# Antibody Fv design against a BPSL0067 family protein

Target, a BPSL0067 family protein from Betaproteobacteria: MWKKGARVKGNNSIRPGTAIATFDSRGKYYGHAAIYINQTAAGINVYDQWNGMPLHYRPIFFKGHGYVSNDGDQFYVIE

Starting Fv: VH: EVKLVESGPELKKPGETVKISCKASGFTFTDYSINWVKQAPGKGLKWMGWIDTEDGEPTYADDFKGRFAFSLETSASTAYLQINNLKNEDTATYFCARLEDGETYLLYWGQGTTLTVSS VL: DIVMTQAPATLSVTPGDRVSLSCRASQSIRTVLYWYQQKSHESPRLLLKYAKYLASGIPSRFSGSGSGSDFTLTINSVEPEDVGMYYCQNWNDEVLTFGGGTKLEIK

Modelled complex:
Amino acid sequence: MWKKGARVKGNNSIRPGTAIATFDSRGKYYGHAAIYINQTAAGINVYDQWNGMPLHYRPIFFKGHGYVSNDGDQFYVIE
Amino acid sequence: EVKLVESGPELKKPGETVKISCKASGFTFTDYSINWVKQAPGKGLKWMGWIDTEDGEPTYADDFKGRFAFSLETSASTAYLQINNLKNEDTATYFCARLEDGETYLLYWGQGTTLTVSS
Amino acid sequence: DIVMTQAPATLSVTPGDRVSLSCRASQSIRTVLYWYQQKSHESPRLLLKYAKYLASGIPSRFSGSGSGSDFTLTINSVEPEDVGMYYCQNWNDEVLTFGGGTKLEIK
Repeated sequence: MWKKGARVKGNNSIRPGTAIATFDSRGKYYGHAAIYINQTAAGINVYDQWNGMPLHYRPIFFKGHGYVSNDGDQFYVIE
Repeated sequence: EVKLVESGPELKKPGETVKISCKASGFTFTDYSINWVKQAPGKGLKWMGWIDTEDGEPTYADDFKGRFAFSLETSASTAYLQINNLKNEDTATYFCARLEDGETYLLYWGQGTTLTVSS
Repeated sequence: DIVMTQAPATLSVTPGDRVSLSCRASQSIRTVLYWYQQKSHESPRLLLKYAKYLASGIPSRFSGSGSGSDFTLTINSVEPEDVGMYYCQNWNDEVLTFGGGTKLEIK
């Protein structure tokens, strides 16, 4: 059972390879899960399966780009 | 079906102002930023920036910080590109475009608005 | 800022030829590289995602390869309808950058 951990944005202590995901207002997993690589001011770089593509490296931006599953502001460490 | 429909061709003189519209349909307008791309005649594509449709905050590429302004009319699902103090070098086709959901490639494009600036 | 450099500027071919178009980034962009086609008087259309994955509706004669800073778009057997401009594109640090383009034309 996945539990909502620390917020990813601005958290420099997250190690590459850490599982992260979006969660609903009740703290339950909702939306998308990914493997954290690093982050920049613009977003989180991850490995994930998205848009029907096999596992690949992509950025998830912190603003202006759609649903919560693609909003880097909404990601938390999975505990 | 996602659509972006731009306003018609413009013929202007140097020093004038133009306002190009991009009307969106087929998606929740405030969920997706609108990008603007310039293509001068015989030249390549040049990204001008984008506007966050949720809060109206524009981001301009370095070469477009100045005479260029992005704006919105949210109630009409419409984005605008305004160019002030027009110069001959502003002669170009201007595209509005939207990213694929969660991606950094432009999947949906307007048909382009041709602007001619001549004395 | 990342500079995207495309070569050749113009490529003149005969239908049926196998052709390759180059795109080079000034620093590593891993696989965050997209290809677009633009036919005369049309809007650009997406061809390839993440260097090698075909966009929806794109014919299988188009393929892509590369990672890091050196990328190639290949058209296995050029058709007359493939005439147009081809652009590579990257996004890095909130900046969307196009290459200068390659014009594909029929001899």

The site comprised the target's H56–F61 strand, neighbouring strand residues and surrounding loops. Initially the heavy chain faced target W50, N51 and K63–G66, the light chain faced A42, M53, P54 and H56–Y57, and both reached R58 and F61. Numbering is sequential along each chain, without antibody insertion codes.

All structures and changes in binding were computed, and none was measured. Each trial was made from and compared with the baseline, the best design up to that point.

## 1. Light-chain Y50T/E94D

This pair was predicted to be advantageous and became the baseline. In CDR-L3, E94 had only rested against target A42, whereas D94 also hydrogen-bonded to T40 and the A42 backbone. The shorter side chain probably positioned its carboxylate better. In CDR-L2, T50 kept the tyrosine's contacts with target M53 and H56 but lost R58.

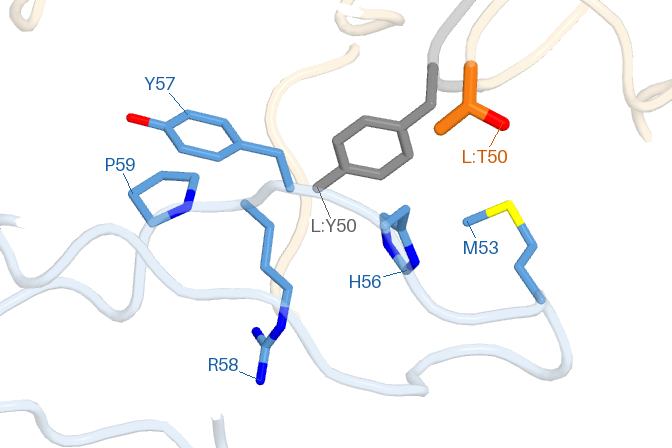
Light-chain Y50T beside target M53 and H56–P59, with the old side chain gray, the new one orange and target residues blue. Only one of the repeated predictions is pictured each time, with dashes for its possible hydrogen bonds; the description keeps to bonds found in a majority of the models.

## 2. Heavy-chain E103Q

The replacement was predicted to be tolerated, and the baseline stood. E103, in CDR-H3, had hydrogen-bonded to target N51 and H56, while neutral Q103 only grazed the surface. Salt bridges to target K63 also disappeared. New contacts with target G64, H65 and Y67 may have compensated.

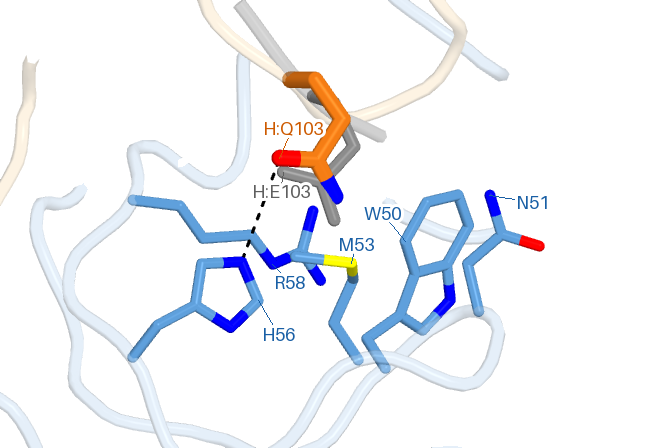
Heavy-chain E103Q with target W50, N51, M53, H56 and R58.

## 3. Heavy-chain D101E/E103R

Predicted affinity was lower, so neither replacement was kept. D101 had hydrogen-bonded to target W50, N51 and N70, but the longer E101 merely lay against V68. R103 reversed the charge and kept only the contact with target W50. The salt bridges to K63 were lost too. Stripping hydrogen bonds from both CDR-H3 positions plausibly explained the loss.

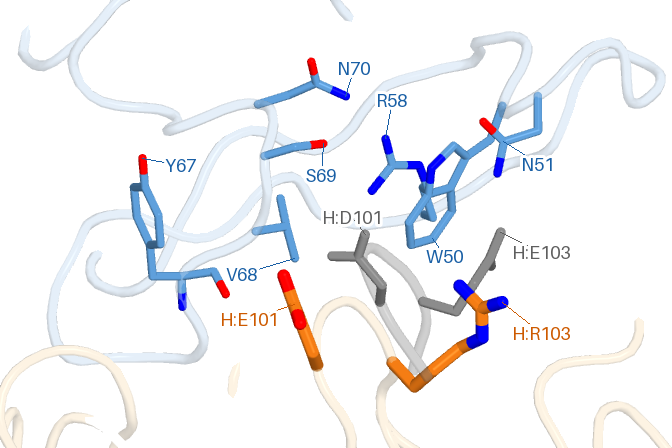
Heavy-chain D101E/E103R near target W50, N51, R58 and Y67–N70.

## 4. Heavy-chain T104P

This gave a predicted gain and a new baseline. Both threonine and proline sat against target P59, but light-chain W91 now reached P59 as well. Proline restricts the backbone and may have held CDR-H3 in a suitable shape, outweighing the lost hydrogen bond between heavy-chain E103 and target N51.

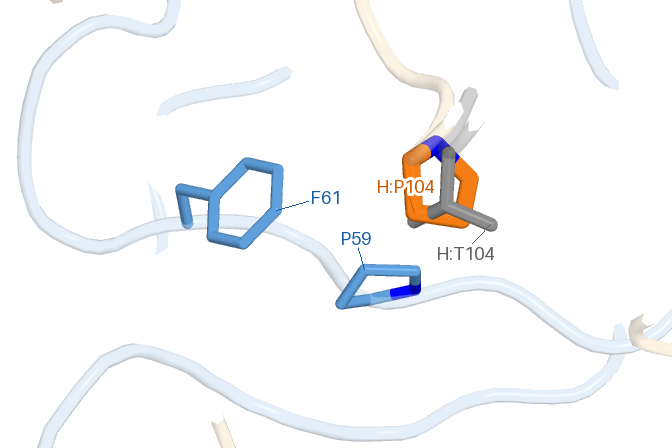
Heavy-chain T104P beside target P59 and F61.

## 5. Heavy-chain P58A/P104T

The variant was a poorer predicted binder and was dropped. Position 58, in CDR-H2, had no lasting target contact as either residue. T104 touched target F61 as well as P59, but light-chain W91 lost P59 again. This agreed with a benefit from P104, although P58A may have contributed indirectly.

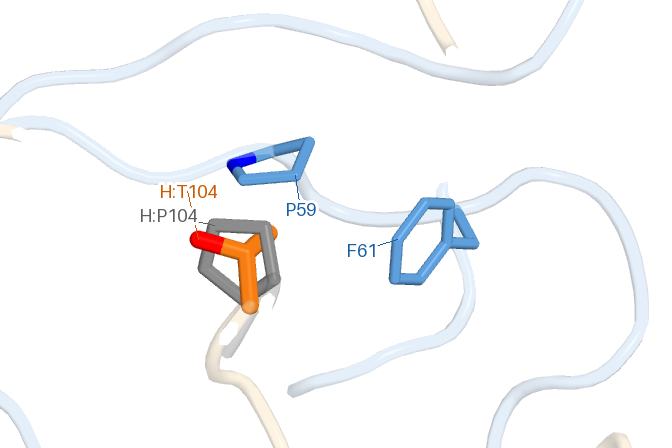
Heavy-chain P104T with target P59 and F61.

## 6. Light-chain R30H/T50Y/W91F/D94E

These replacements were predicted to be severely damaging and were discarded. H30 still met target Y57, F91 retained P59 and F61, and Y50 added M53 and R58. E94, however, lost the aspartate's hydrogen bonds to target T40 and the A41 and A42 backbone. That was a likely cause, though it was not isolated.

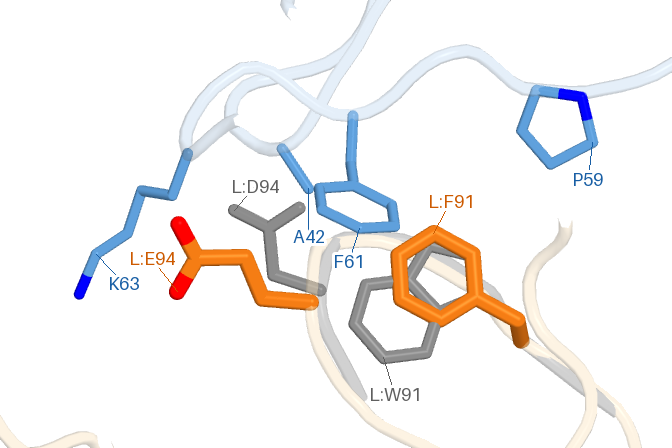
Light-chain W91F/D94E near target A42, P59, F61 and K63, with the old binder laid onto the new pose.

## 7. Light-chain D94W

A large predicted loss followed, and D94 stayed. Tryptophan leaned on target A42 but made none of the aspartate's hydrogen bonds. Heavy-chain D31 also lost its backbone bonds to target H65 and G66. This single replacement suggested that the T40–A42 turn needed a compact hydrogen-bond acceptor more than extra bulk.

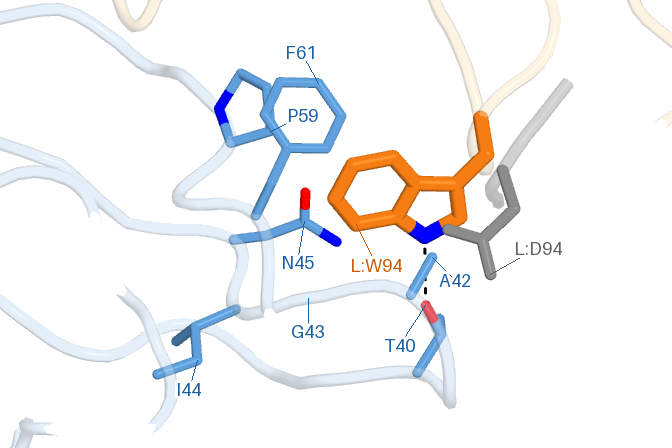
Light-chain D94W beside target T40, A42–N45, P59 and F61.

## 8. Heavy-chain D52Y/D101S

The pair was superior by the score and was carried forward. In CDR-H2, Y52 lay against target K63 as aspartate had, perhaps offering a broader surface to the lysine's aliphatic stem. S101 kept the hydrogen bond to target N70 without burying a charge, but gave up W50 and Y67. No new contact accounted for the gain, and neither replacement could be credited alone.

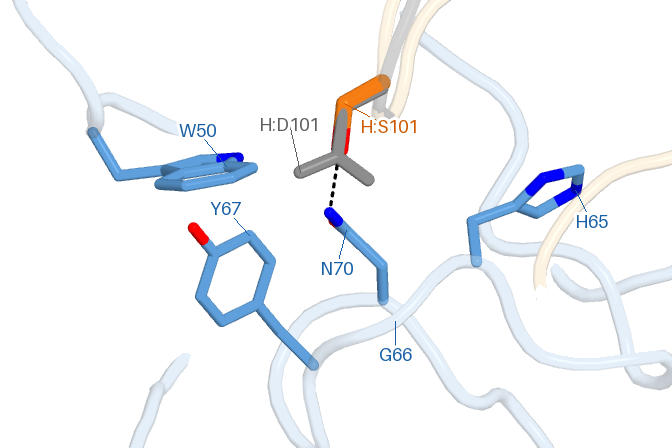
Heavy-chain D101S with target W50, H65–Y67 and N70.

## 9. Heavy-chain Y32S/S101A/G102H and light-chain W91I

Predicted affinity was far lower, leaving the baseline unchanged. S32 lost the tyrosine's contact with target H65, and A101 lost serine's hydrogen bond to N70, although H102 formed its own. I91 reached target F61 but no longer P59. Light-chain D94 also lost its hydrogen bonds to target T40–A42, suggesting that the damage spread beyond the replaced residues.

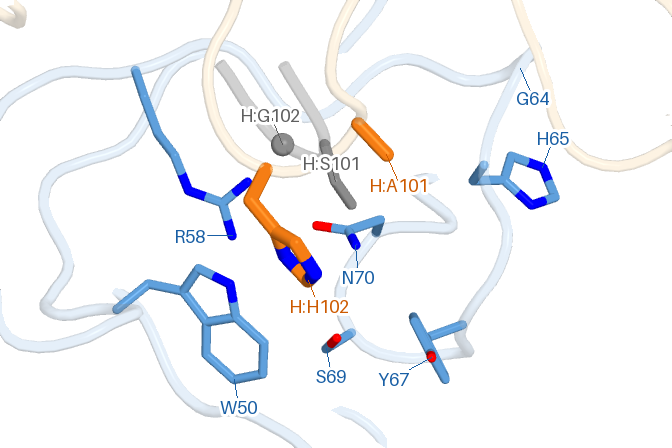
Heavy-chain S101A/G102H near target W50, R58, G64, H65, Y67, S69 and N70.

## 10. Light-chain T50Y

Restoring tyrosine was inferior by the score, so T50 remained. Threonine had only brushed target M53 and H56, whereas the ring pressed against both. The contacts did not explain why this fuller packing was disfavored.

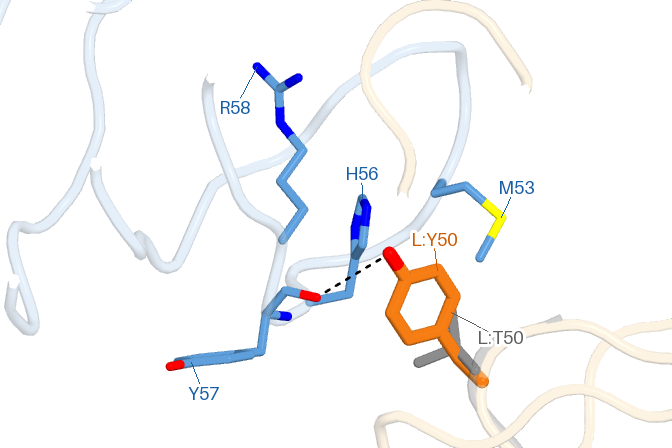
Light-chain T50Y beside target M53 and H56–R58.

## 11. Heavy-chain E103Q

On this baseline the replacement was predicted to be damaging and was not kept. Q103 still hydrogen-bonded to target H56 but lost the glutamate's packing against H56 and R58. A negative charge may have suited the nearby arginine, which E103 had not contacted in trial 2.

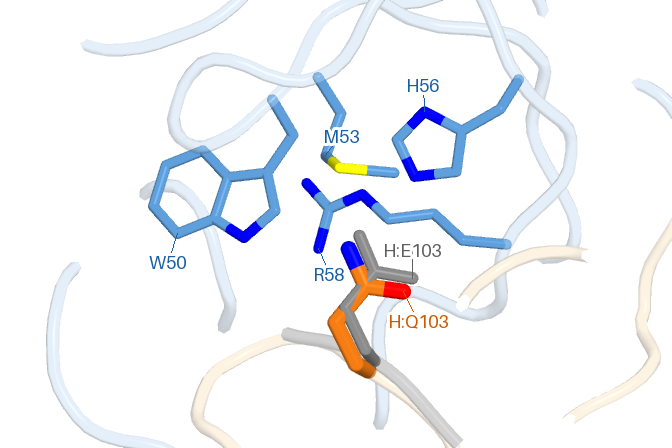
Heavy-chain E103Q with target W50, M53, H56 and R58.

## 12. Heavy-chain E103Q and light-chain T31S

The combination produced a predicted loss and was set aside. Q103 behaved as in trial 11, and S31 in CDR-L1 lost threonine's faint contact with target Y57. Light-chain R30 gained a hydrogen bond to target Y47, apparently too little to compensate.

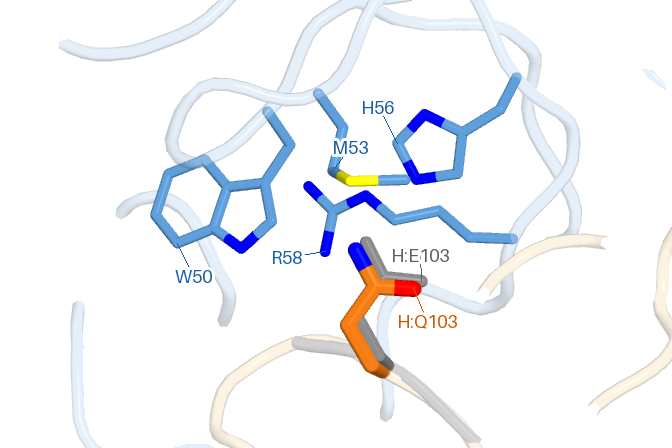
Heavy-chain E103Q near target W50, M53, H56 and R58.

## 13. Heavy-chain L99H/E103Q

Predicted affinity was essentially unchanged, and the baseline held. H99 met target F61 as leucine had, but the Fv shifted on the target. Q103 left H56 and R58 for target W50, heavy-chain S101 bonded to the target H65 backbone, and some K63 contacts were lost. Compared with trial 11, L99H appeared to offset the cost of Q103, perhaps through that shift.

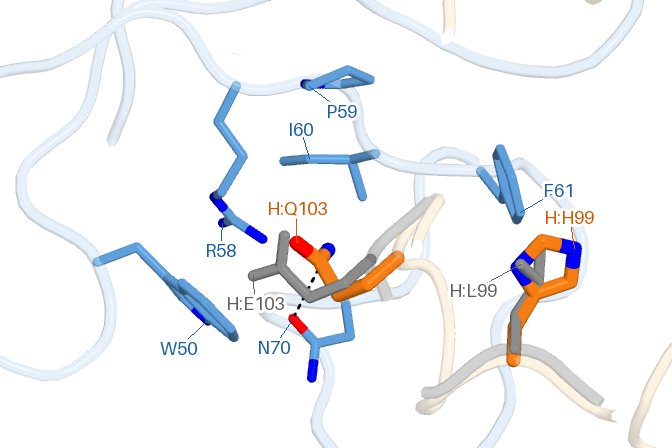
Heavy-chain L99H/E103Q near target W50, R58–F61 and N70, with the old binder laid onto the new pose.

## 14. Heavy-chain Y52T/S101F and light-chain R30Y/Y53L

This was a poorer predicted binder and was not retained. T52 touched target G64 instead of K63, and F101 traded the N70 hydrogen bond for packing against target W50 and N51. The light-chain replacements preserved their contacts with target Y57, M53 and P54. The heavy-chain pair was therefore the likelier cause.

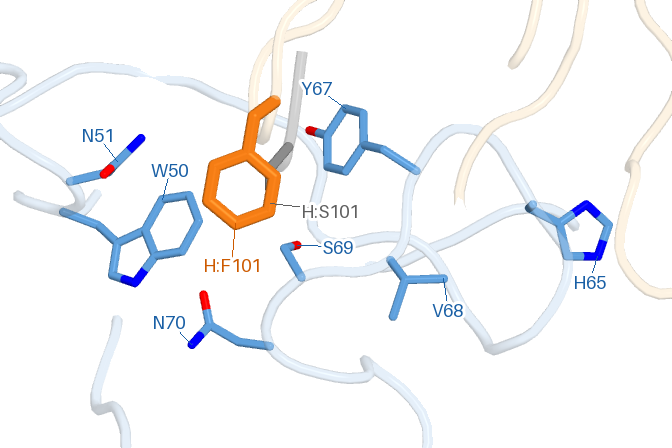
Heavy-chain S101F with target W50, N51, H65 and Y67–N70.

## 15. Heavy-chain S33N/L99H/E103Q and light-chain T50Y

Together these gave a better predicted binder, which became the baseline. The pose shifted, with H99 against target F61 and Q103 lying along target W50 and R58 while hydrogen-bonding to the P59 backbone. Y50 spread across target M53, H56, R58 and P59. Position 33, in CDR-H1, had no persistent contact before or after.

E103Q and T50Y had each been a predicted loss alone on the same baseline, so their value probably depended on the new pose. Relative to trial 13, the additions were S33N and T50Y, whose effects were not separated.

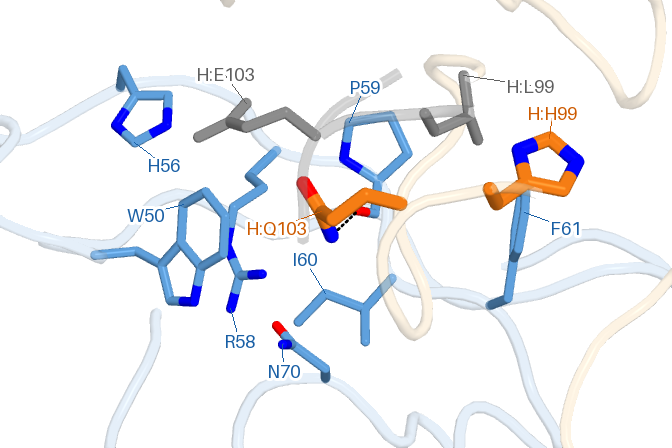
Heavy-chain L99H/E103Q near target W50, H56, R58–F61 and N70.

## Final design

Trial 15 gave the best design overall: VH: EVKLVESGPELKKPGETVKISCKASGFTFTDYNINWVKQAPGKGLKWMGWIYTEDGEPTYADDFKGRFAFSLETSASTAYLQINNLKNEDTATYFCARHESGQPYLLYWGQGTTLTVSS VL: DIVMTQAPATLSVTPGDRVSLSCRASQSIRTVLYWYQQKSHESPRLLLKYAKYLASGIPSRFSGSGSGSDFTLTINSVEPEDVGMYYCQNWNDDVLTFGGGTKLEIK

It carried heavy-chain S33N/D52Y/L99H/D101S/E103Q/T104P and light-chain E94D. Its predicted affinity was far higher than the starting Fv's, and its interface was modelled with confidence.

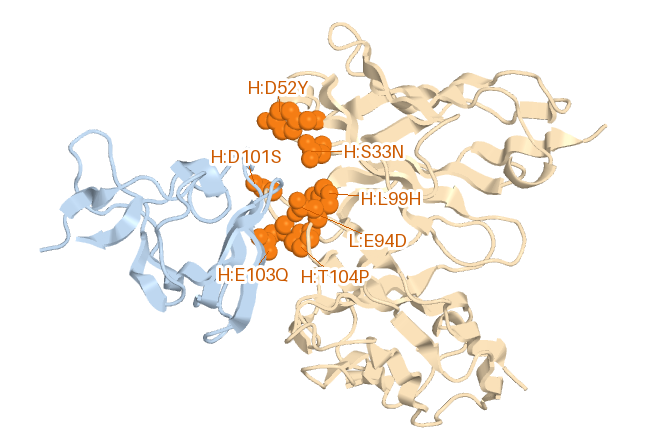
The final complex, with the target pale blue, the binder pale orange and side chains that differ from the start as orange spheres.

## What the predictions favored

The clearest preference was for light-chain D94, a short acceptor hydrogen-bonded to target T40–A42. Every large predicted loss involved losing those bonds, which argued against glutamate or tryptophan there.

Target P59 and F61 were best covered by rings: heavy-chain P104 and light-chain W91, joined by heavy-chain H99 at F61. Light-chain Y50 and Y53 covered the surface around target M53. The leading designs had small, polar heavy-chain S101 near target N70 and aromatic Y52 against K63, although neither was tested alone. Variants with glutamate, alanine or phenylalanine at heavy-chain 101, or arginine at 103, all fared worse, always alongside other replacements.

Heavy-chain 103 and light-chain 50 were best chosen together with their surroundings. The predictions favored glutamate and threonine in the earlier pose, but glutamine and tyrosine when combined with heavy-chain N33 and H99.